# Editing a nanobody against a SnoaL-like protein

The starting design is a nanobody (VHH) modelled against a SnoaL-like domain-containing protein from Actinomycetes.

Target: MTQEELLAVANAYVECYNSDDLATMKTLMSEDVEVTHHNRGVHRIGRDIVFAGKEGAAAVIPDKHFRDRRRIVAFDDVVLIEHTWAATAKADMPGFAKAGESIELELCTVMTIQDGKIVKYDDYG

Starting nanobody: QVQLVESGGGLVQAGGSLRLSCTASGRTESIVAIAWFRQAPGKERDRVSAIYTSDDSTWYHDSVKGRFTISRDNAKNTVYLQMNSLKPEDTAVYYCAAIVLVKPDTPEFDSYWGQGTQVTVSS

Co-folded model of the target and the binder:
């Protein structure tokens, strides 16, 4: 894949994430996708498992979004994004947020993309 | 975990009403929200309504606002979906889901699902 093609997949994912378009977002991930949130110790394998979690997230943090992108870089089969993740909690999330609280995380998001699909999603922050 | 059992589905004529029930058991203290979803044949599963356990606040999809009401009976660990003024487009399998945090201190969720209950609205 060209750098332009890699960036297109990564940007489509962010657009779907921000618009809560789970159906289109699912088409951007491989069936066996591996997702890791390194600083939070979360690791998931499988598109069905990942999207069951995203359905739950849509209920509790429906306004979750990425904003304030500072950098996007494509190299080899990887796209790296430096950006802010933000949400407002609809429910208490013990140890993380109270209902009504605004949340921000400064993240580095790394997507491995093969055959037009995200096969590995790693974030740091 | 959490086990969920739905009931109350059935066949009803347009304009009719049904009440769905979702009874939770197991580690119910970790649930942050209970939500109803529906899936029509050949379509993606859609979120219909939710109730949040911290304050019993509610959310409704625009397509059901004013017709559907979600409520909770904590003594019975049961959530209800009252569906009024039903339309043929409400025909779907309805699922309840219990939403929990994967672990403290993270915005990651697990969902535990019931078996689904069929709602069929004839014209």
């Amino acid at each position: 894949m060209t750098q332009e093609e890699l960036l297109a997949v990564a940007n489509a994912y962010v657009e779907c994430y921000n618009s809560d378009d789970l159906a289109t977002m699912k088409t951007l991930m491989s069936e066996d996708v591996e997702v890791t949130h390194h600083n939070r110790g979360v690791h998931r394998i499988g598109r069905d498992i990942v999207f069951a979690g995203k359905e739950g997230a849509a209920a509790v943090i429906p306004d979750k979004h990425f904003r304030d992108r500072r950098r996007i870089v494509a190299f080899d089969d990887v796209v790296l994004i430096e950006h802010t993740w933000a949400a407002t909690a609809k429910a208490d999330m013990p140890g993380f947020a109270k209902a009504g609280e605004s949340i921000e995380l400064e993240l580095c998001t790394v997507m491995t993309i093969q055959d037009g699909k995200i096969v590995k999603y790693d974030d740091y922050g | 975990q959490v086990q969920l059992v739905e009931s109350g589905g059935g066949l009803v004529q347009a304009g009719g009403s049904l009440r769905l029930s979702c009874t939770a058991s197991g580690r119910t203290e970790s649930i942050v929200a209970i939500a109803w979803f529906r899936q029509a044949p050949g379509k993606e599963r859609d979120r219909v309504s939710a109730i949040y356990t911290s304050d019993d606040s509610t959310w409704y999809h625009d397509s059901v606002k004013g017709r559907f009401t979600i409520s909770r009976d904590n003594a019975k660990n049961t959530v209800y979906l009252q569906m009024n003024s039903l339309k043929p487009e409400d025909t779907a399998v309805y699922y309840c889901a219990a939403i929990v945090l994967v672990k403290p201190d993270t915005p990651e969720f697990d969902s535990y699902w019931g078996q689904g209950t069929q709602v069929t609205v004839s014209s």

Numbering is sequential along each chain and follows no antibody scheme. The nanobody's CDR3 spans the target's strand residues His37, Val42 and Arg44, its helix from Ala52 to Val60, and its loop from Lys90 to Phe96. CDR2 also meets that helix and loop, while several framework residues lie against the helix.

All structures and outcomes here are computed, and none has been confirmed by experiment. Each round edits the reference, meaning the best design so far.

## Round 1: serine 111 to leucine

Changing serine 111 to leucine in CDR3 is predicted to be beneficial, and this design becomes the reference. Serine hydrogen bonds to the backbone of target Ala52, whereas leucine rests against target Glu55. Framework salt bridges to target Lys26 and Glu55 disappear, so nonpolar packing along this helix may be worth more than those polar links.

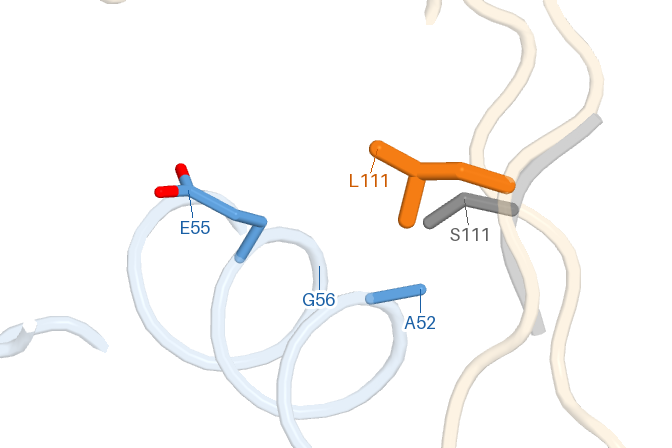
Serine 111 (gray) to leucine (orange), with target Ala52, Glu55 and Gly56 in blue. These views use one predicted model apiece and draw its polar contacts as dashes; only those that persist from model to model count as bonds in the text.

## Round 2: tyrosine 52 to alanine

Tyrosine 52 to alanine, in CDR2, brings a large predicted loss. Tyrosine hydrogen bonds to the backbone of target Ala59 and lies against Ala59, Lys90 and Ala91. Alanine reaches only Ala91, which suggests the ring matters as a bridge between helix and loop.

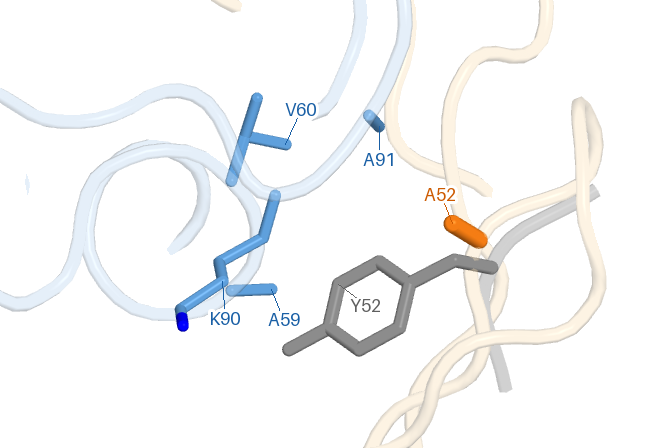
Tyrosine 52 to alanine, with target Ala59, Lys90 and Ala91.

## Round 3: lysine 103 to arginine

With the CDR3 edit lysine 103 to arginine, the nanobody is predicted to bind more weakly. Arginine keeps the positive charge and the hydrogen bond to the backbone of target Arg40, and also bonds to the backbone of Gly41. These contacts do not explain the loss.

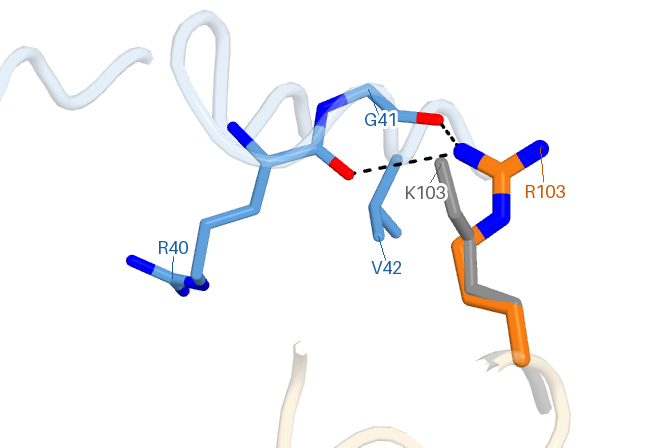
Lysine 103 to arginine, with target Arg40, Gly41 and Val42.

## Round 4: valine 32 to lysine

In CDR1, valine 32 to lysine is predicted to be strongly deleterious. Valine only grazes target Val60, Ala91 and Asp92. Lysine meets Ala91 and hydrogen bonds to the Asp92 backbone, while binder Ser54 loses touch with Asp92. Partly burying a charge without a salt bridge may cost more than the new bond returns.

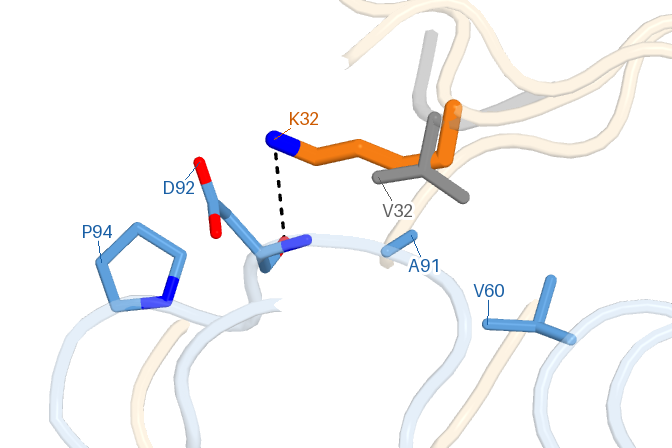
Valine 32 to lysine, with target Val60, Ala91 and Asp92.

## Round 5: leucine 101 to phenylalanine

A large predicted loss follows leucine 101 to phenylalanine in CDR3. The ring keeps leucine's contact with target Met93 and adds Pro94. However, binder Lys103 and Asp105 lose their hydrogen bonds to target Arg40 and Pro94, respectively, so the bulk probably displaces CDR3.

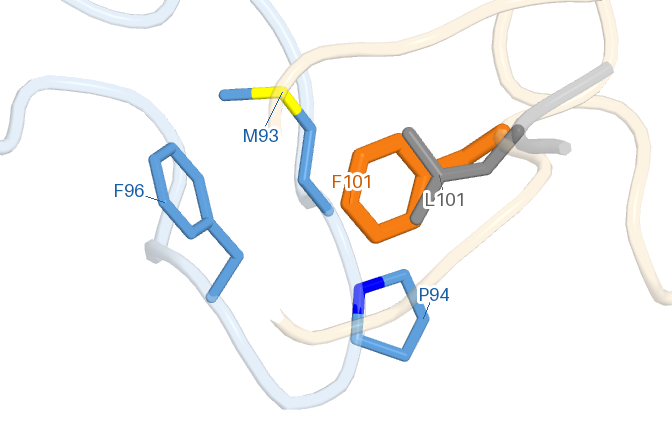
Leucine 101 to phenylalanine, with target Met93, Pro94 and Phe96.

## Round 6: leucine 101 to serine

The design carrying leucine 101 to serine is predicted to bind much more weakly. Contact with target Met93 vanishes, and nothing lasting replaces it. Serine is likely too short and polar to cover the methionine.

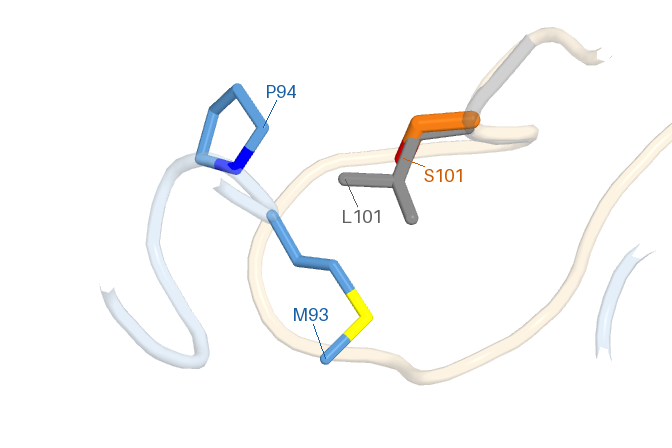
Leucine 101 to serine, with target Met93 and Pro94.

## Round 7: phenylalanine 109 to glycine

Phenylalanine 109 to glycine, in CDR3, is predicted to be highly deleterious. The ring nestles among target Gly56, Ala57, Val60, Ile61 and Met93. Glycine holds none of these contacts and the nanobody shifts on the target, consistent with the removal of a hydrophobic anchor.

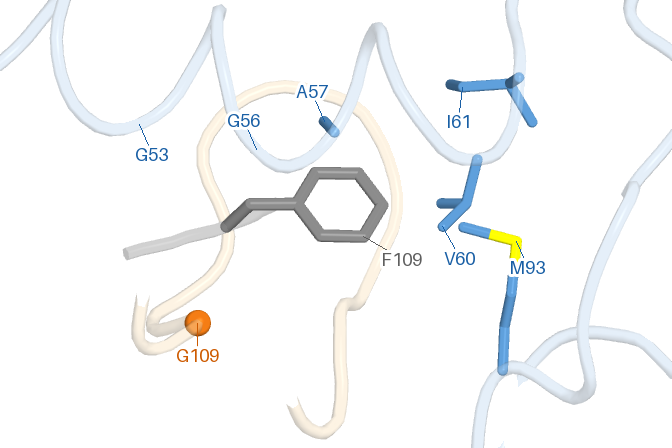
Phenylalanine 109 to glycine, with target Gly56, Ala57, Val60, Ile61 and Met93.

## Round 8: serine 54 to asparagine

In CDR2, serine 54 to asparagine is predicted to be neutral, so the reference keeps serine. Both side chains sit against target Asp92, where either small polar group seems adequate.

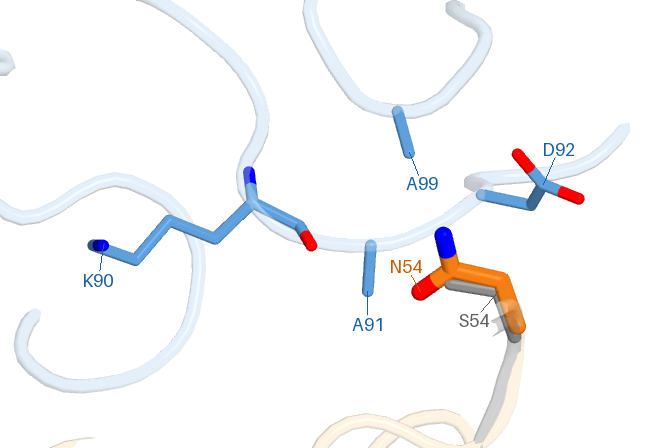
Serine 54 to asparagine, with target Ala91, Asp92 and Ala99.

## Round 9: serine 54 to phenylalanine

Serine 54 to phenylalanine gives a large predicted loss. The ring trades target Asp92 for Ala91 and Ala99, and binder Phe109 loses contact with target Ile61. A bulky group here may disturb how the neighbouring interface sits.

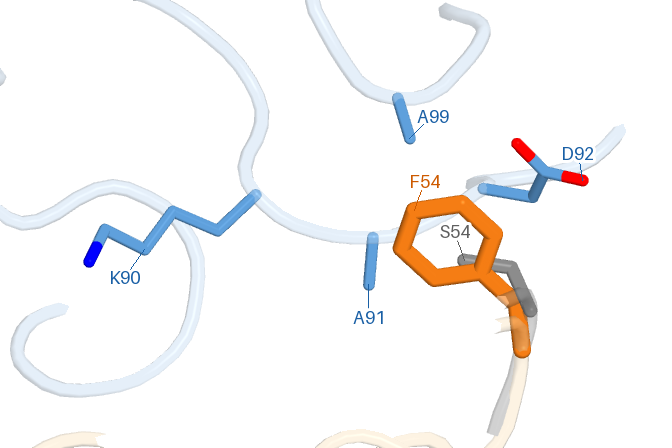
Serine 54 to phenylalanine, with target Ala91, Asp92 and Ala99.

## Round 10: valine 32 to isoleucine

With valine 32 to isoleucine, the nanobody is predicted to bind more tightly, and the edit joins Leu111 in the reference. An extra carbon turns a glancing touch on target Val60 into steady packing, plausibly filling a small hydrophobic gap. Binder Leu101 also gains contact with target Pro94, and binder Asp105 forms a salt bridge and a backbone hydrogen bond with target Arg40.

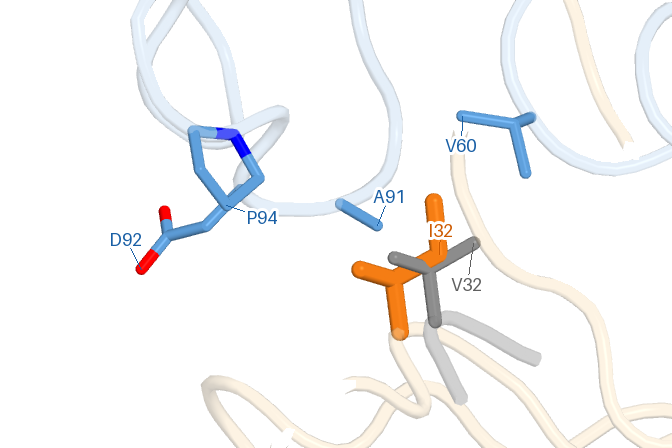
Valine 32 to isoleucine, with target Val60, Ala91 and Asp92.

## Round 11: leucine 101 to methionine

Leucine 101 to methionine leaves predicted binding about the same, and leucine stays. Both cover target Met93 and Pro94. Taken with phenylalanine and serine, this points to a preference for a medium-sized nonpolar chain.

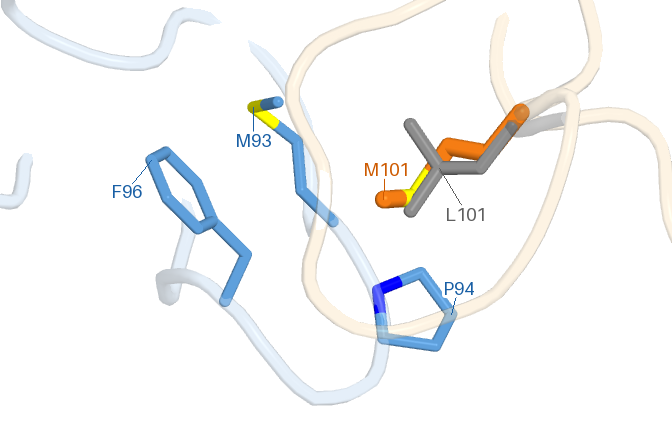
Leucine 101 to methionine, with target Met93, Pro94 and Phe96.

## Round 12: threonine 106 to glutamine

The CDR3 edit threonine 106 to glutamine is predicted to be strongly deleterious. Threonine touches target Arg40 and Val42, but glutamine retains only Arg40. Among other changes, binder Lys103 loses its hydrogen bond to Arg40. Threonine's compact, branched shape may help seat this stretch of CDR3.

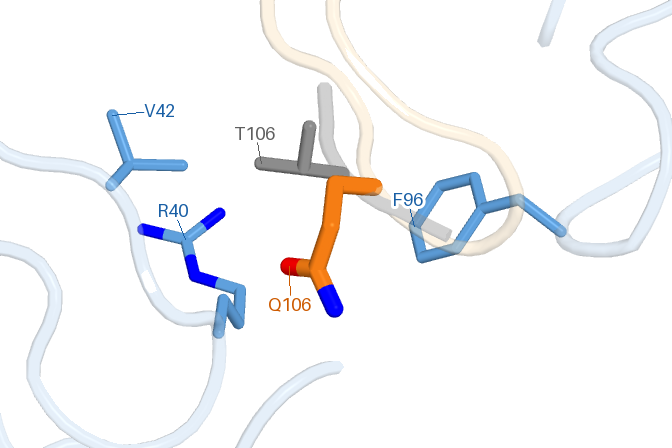
Threonine 106 to glutamine, with target Arg40, Val42 and Phe96.

## Round 13: isoleucine 32 to asparagine

After isoleucine 32 to asparagine, the design is predicted to bind far more weakly. Packing against target Val60 gives way to a hydrogen bond with the backbone of target Asp92. Lysine makes the same bond and also fares poorly, suggesting that nonpolar contact is what counts here.

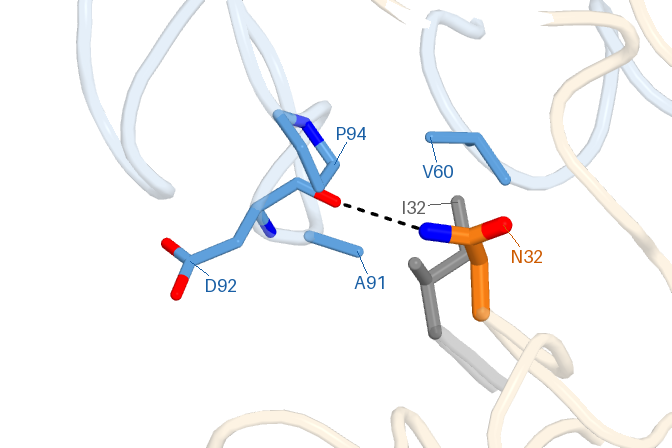
Isoleucine 32 to asparagine, with target Val60, Ala91 and Asp92.

## Round 14: phenylalanine 109 to leucine

Phenylalanine 109 to leucine is a predicted loss. Leucine keeps target Ala57 and Val60 and picks up Gly53, but gives up Gly56, Ile61 and Met93. It seems to fill only part of the ring's space, which would fit a milder penalty than glycine's.

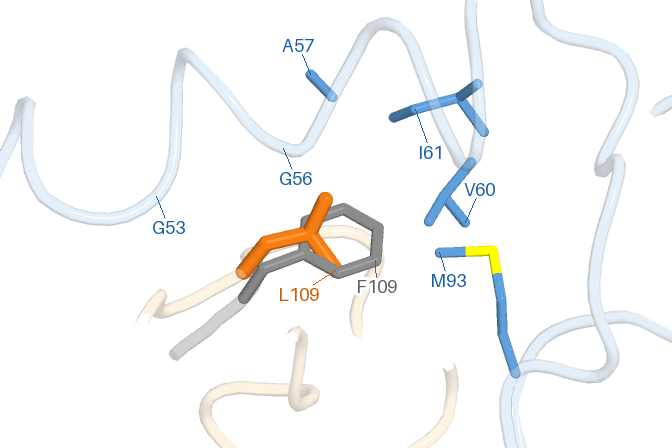
Phenylalanine 109 to leucine, with target Gly53, Ala57, Val60, Ile61 and Met93.

## Round 15: proline 104 to leucine

Proline 104 to leucine, in CDR3, produces a large predicted loss. Proline only brushes target Pro94. Leucine settles against it, but binder Leu101 loses that same partner and binder Asp105 loses its salt bridge to target Arg40. Proline's restricted backbone probably helps hold these neighbours in place.

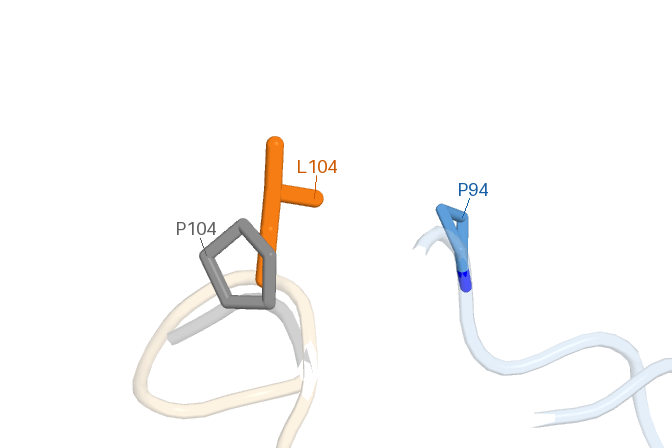
Proline 104 to leucine, with target Pro94.

## Round 16: isoleucine 99 to leucine

Isoleucine 99 to leucine, in CDR3, is predicted to be highly deleterious. Leucine keeps contact with target Gly56 and adds Val60. Meanwhile, binder Arg47 lets go of target Ala58 and Ala59, and binder Tyr52 loses target Lys90. Moving the side chain's branch point may nudge the framework away from the helix.

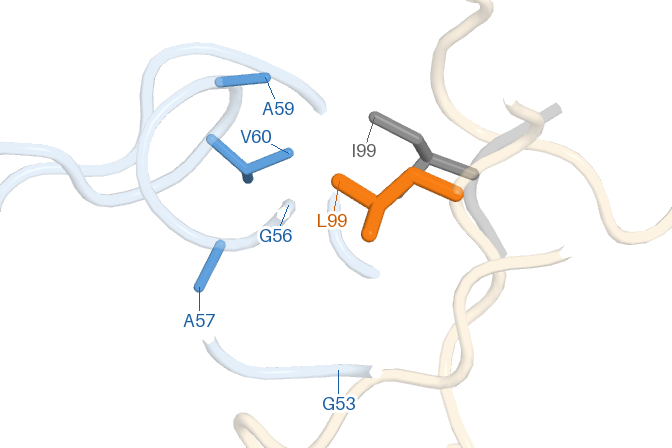
Isoleucine 99 to leucine, with target Gly56, Ala59 and Val60.

## The resulting design and what the predictions favor

The best design combines serine 111 to leucine with valine 32 to isoleucine, and is predicted to bind much more tightly than the start, with a confidently modelled interface.

Final nanobody: QVQLVESGGGLVQAGGSLRLSCTASGRTESIIAIAWFRQAPGKERDRVSAIYTSDDSTWYHDSVKGRFTISRDNAKNTVYLQMNSLKPEDTAVYYCAAIVLVKPDTPEFDLYWGQGTQVTVSS

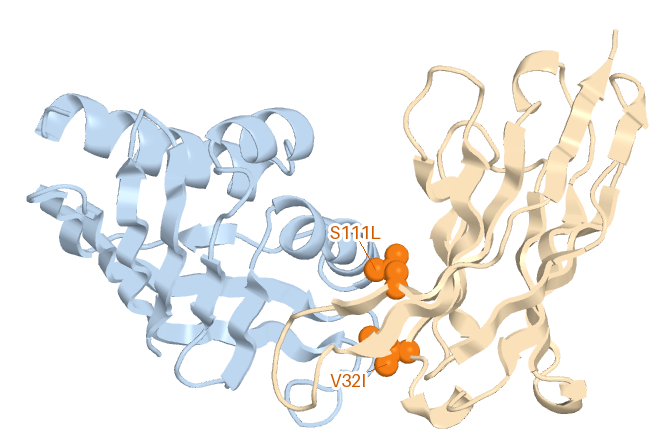
The final complex, with the target pale blue, the binder pale orange, and binder Ile32 and Leu111 as orange spheres.

The predictions favor closely fitted hydrophobic packing across the target's helix and its loop around Met93. On the binder, that means aromatic rings at 52 and 109, isoleucine at 32 and 99, leucine or methionine at 101, and leucine at 111. They also favor a small polar residue at 54, and keeping Lys103, Pro104 and Thr106 where CDR3 meets target Arg40 and Pro94. Binder Glu108 and Asp110 make polar contacts with target His37 and Arg44, although no edit tests their importance.

The changes to avoid, by these predictions, are shrinking the aromatic anchors, placing polar groups at 32 or 101, and adding rings at 54 or 101. Even a conservative edit that gains a contact can weaken predicted binding, so each is best judged by what happens across the whole interface.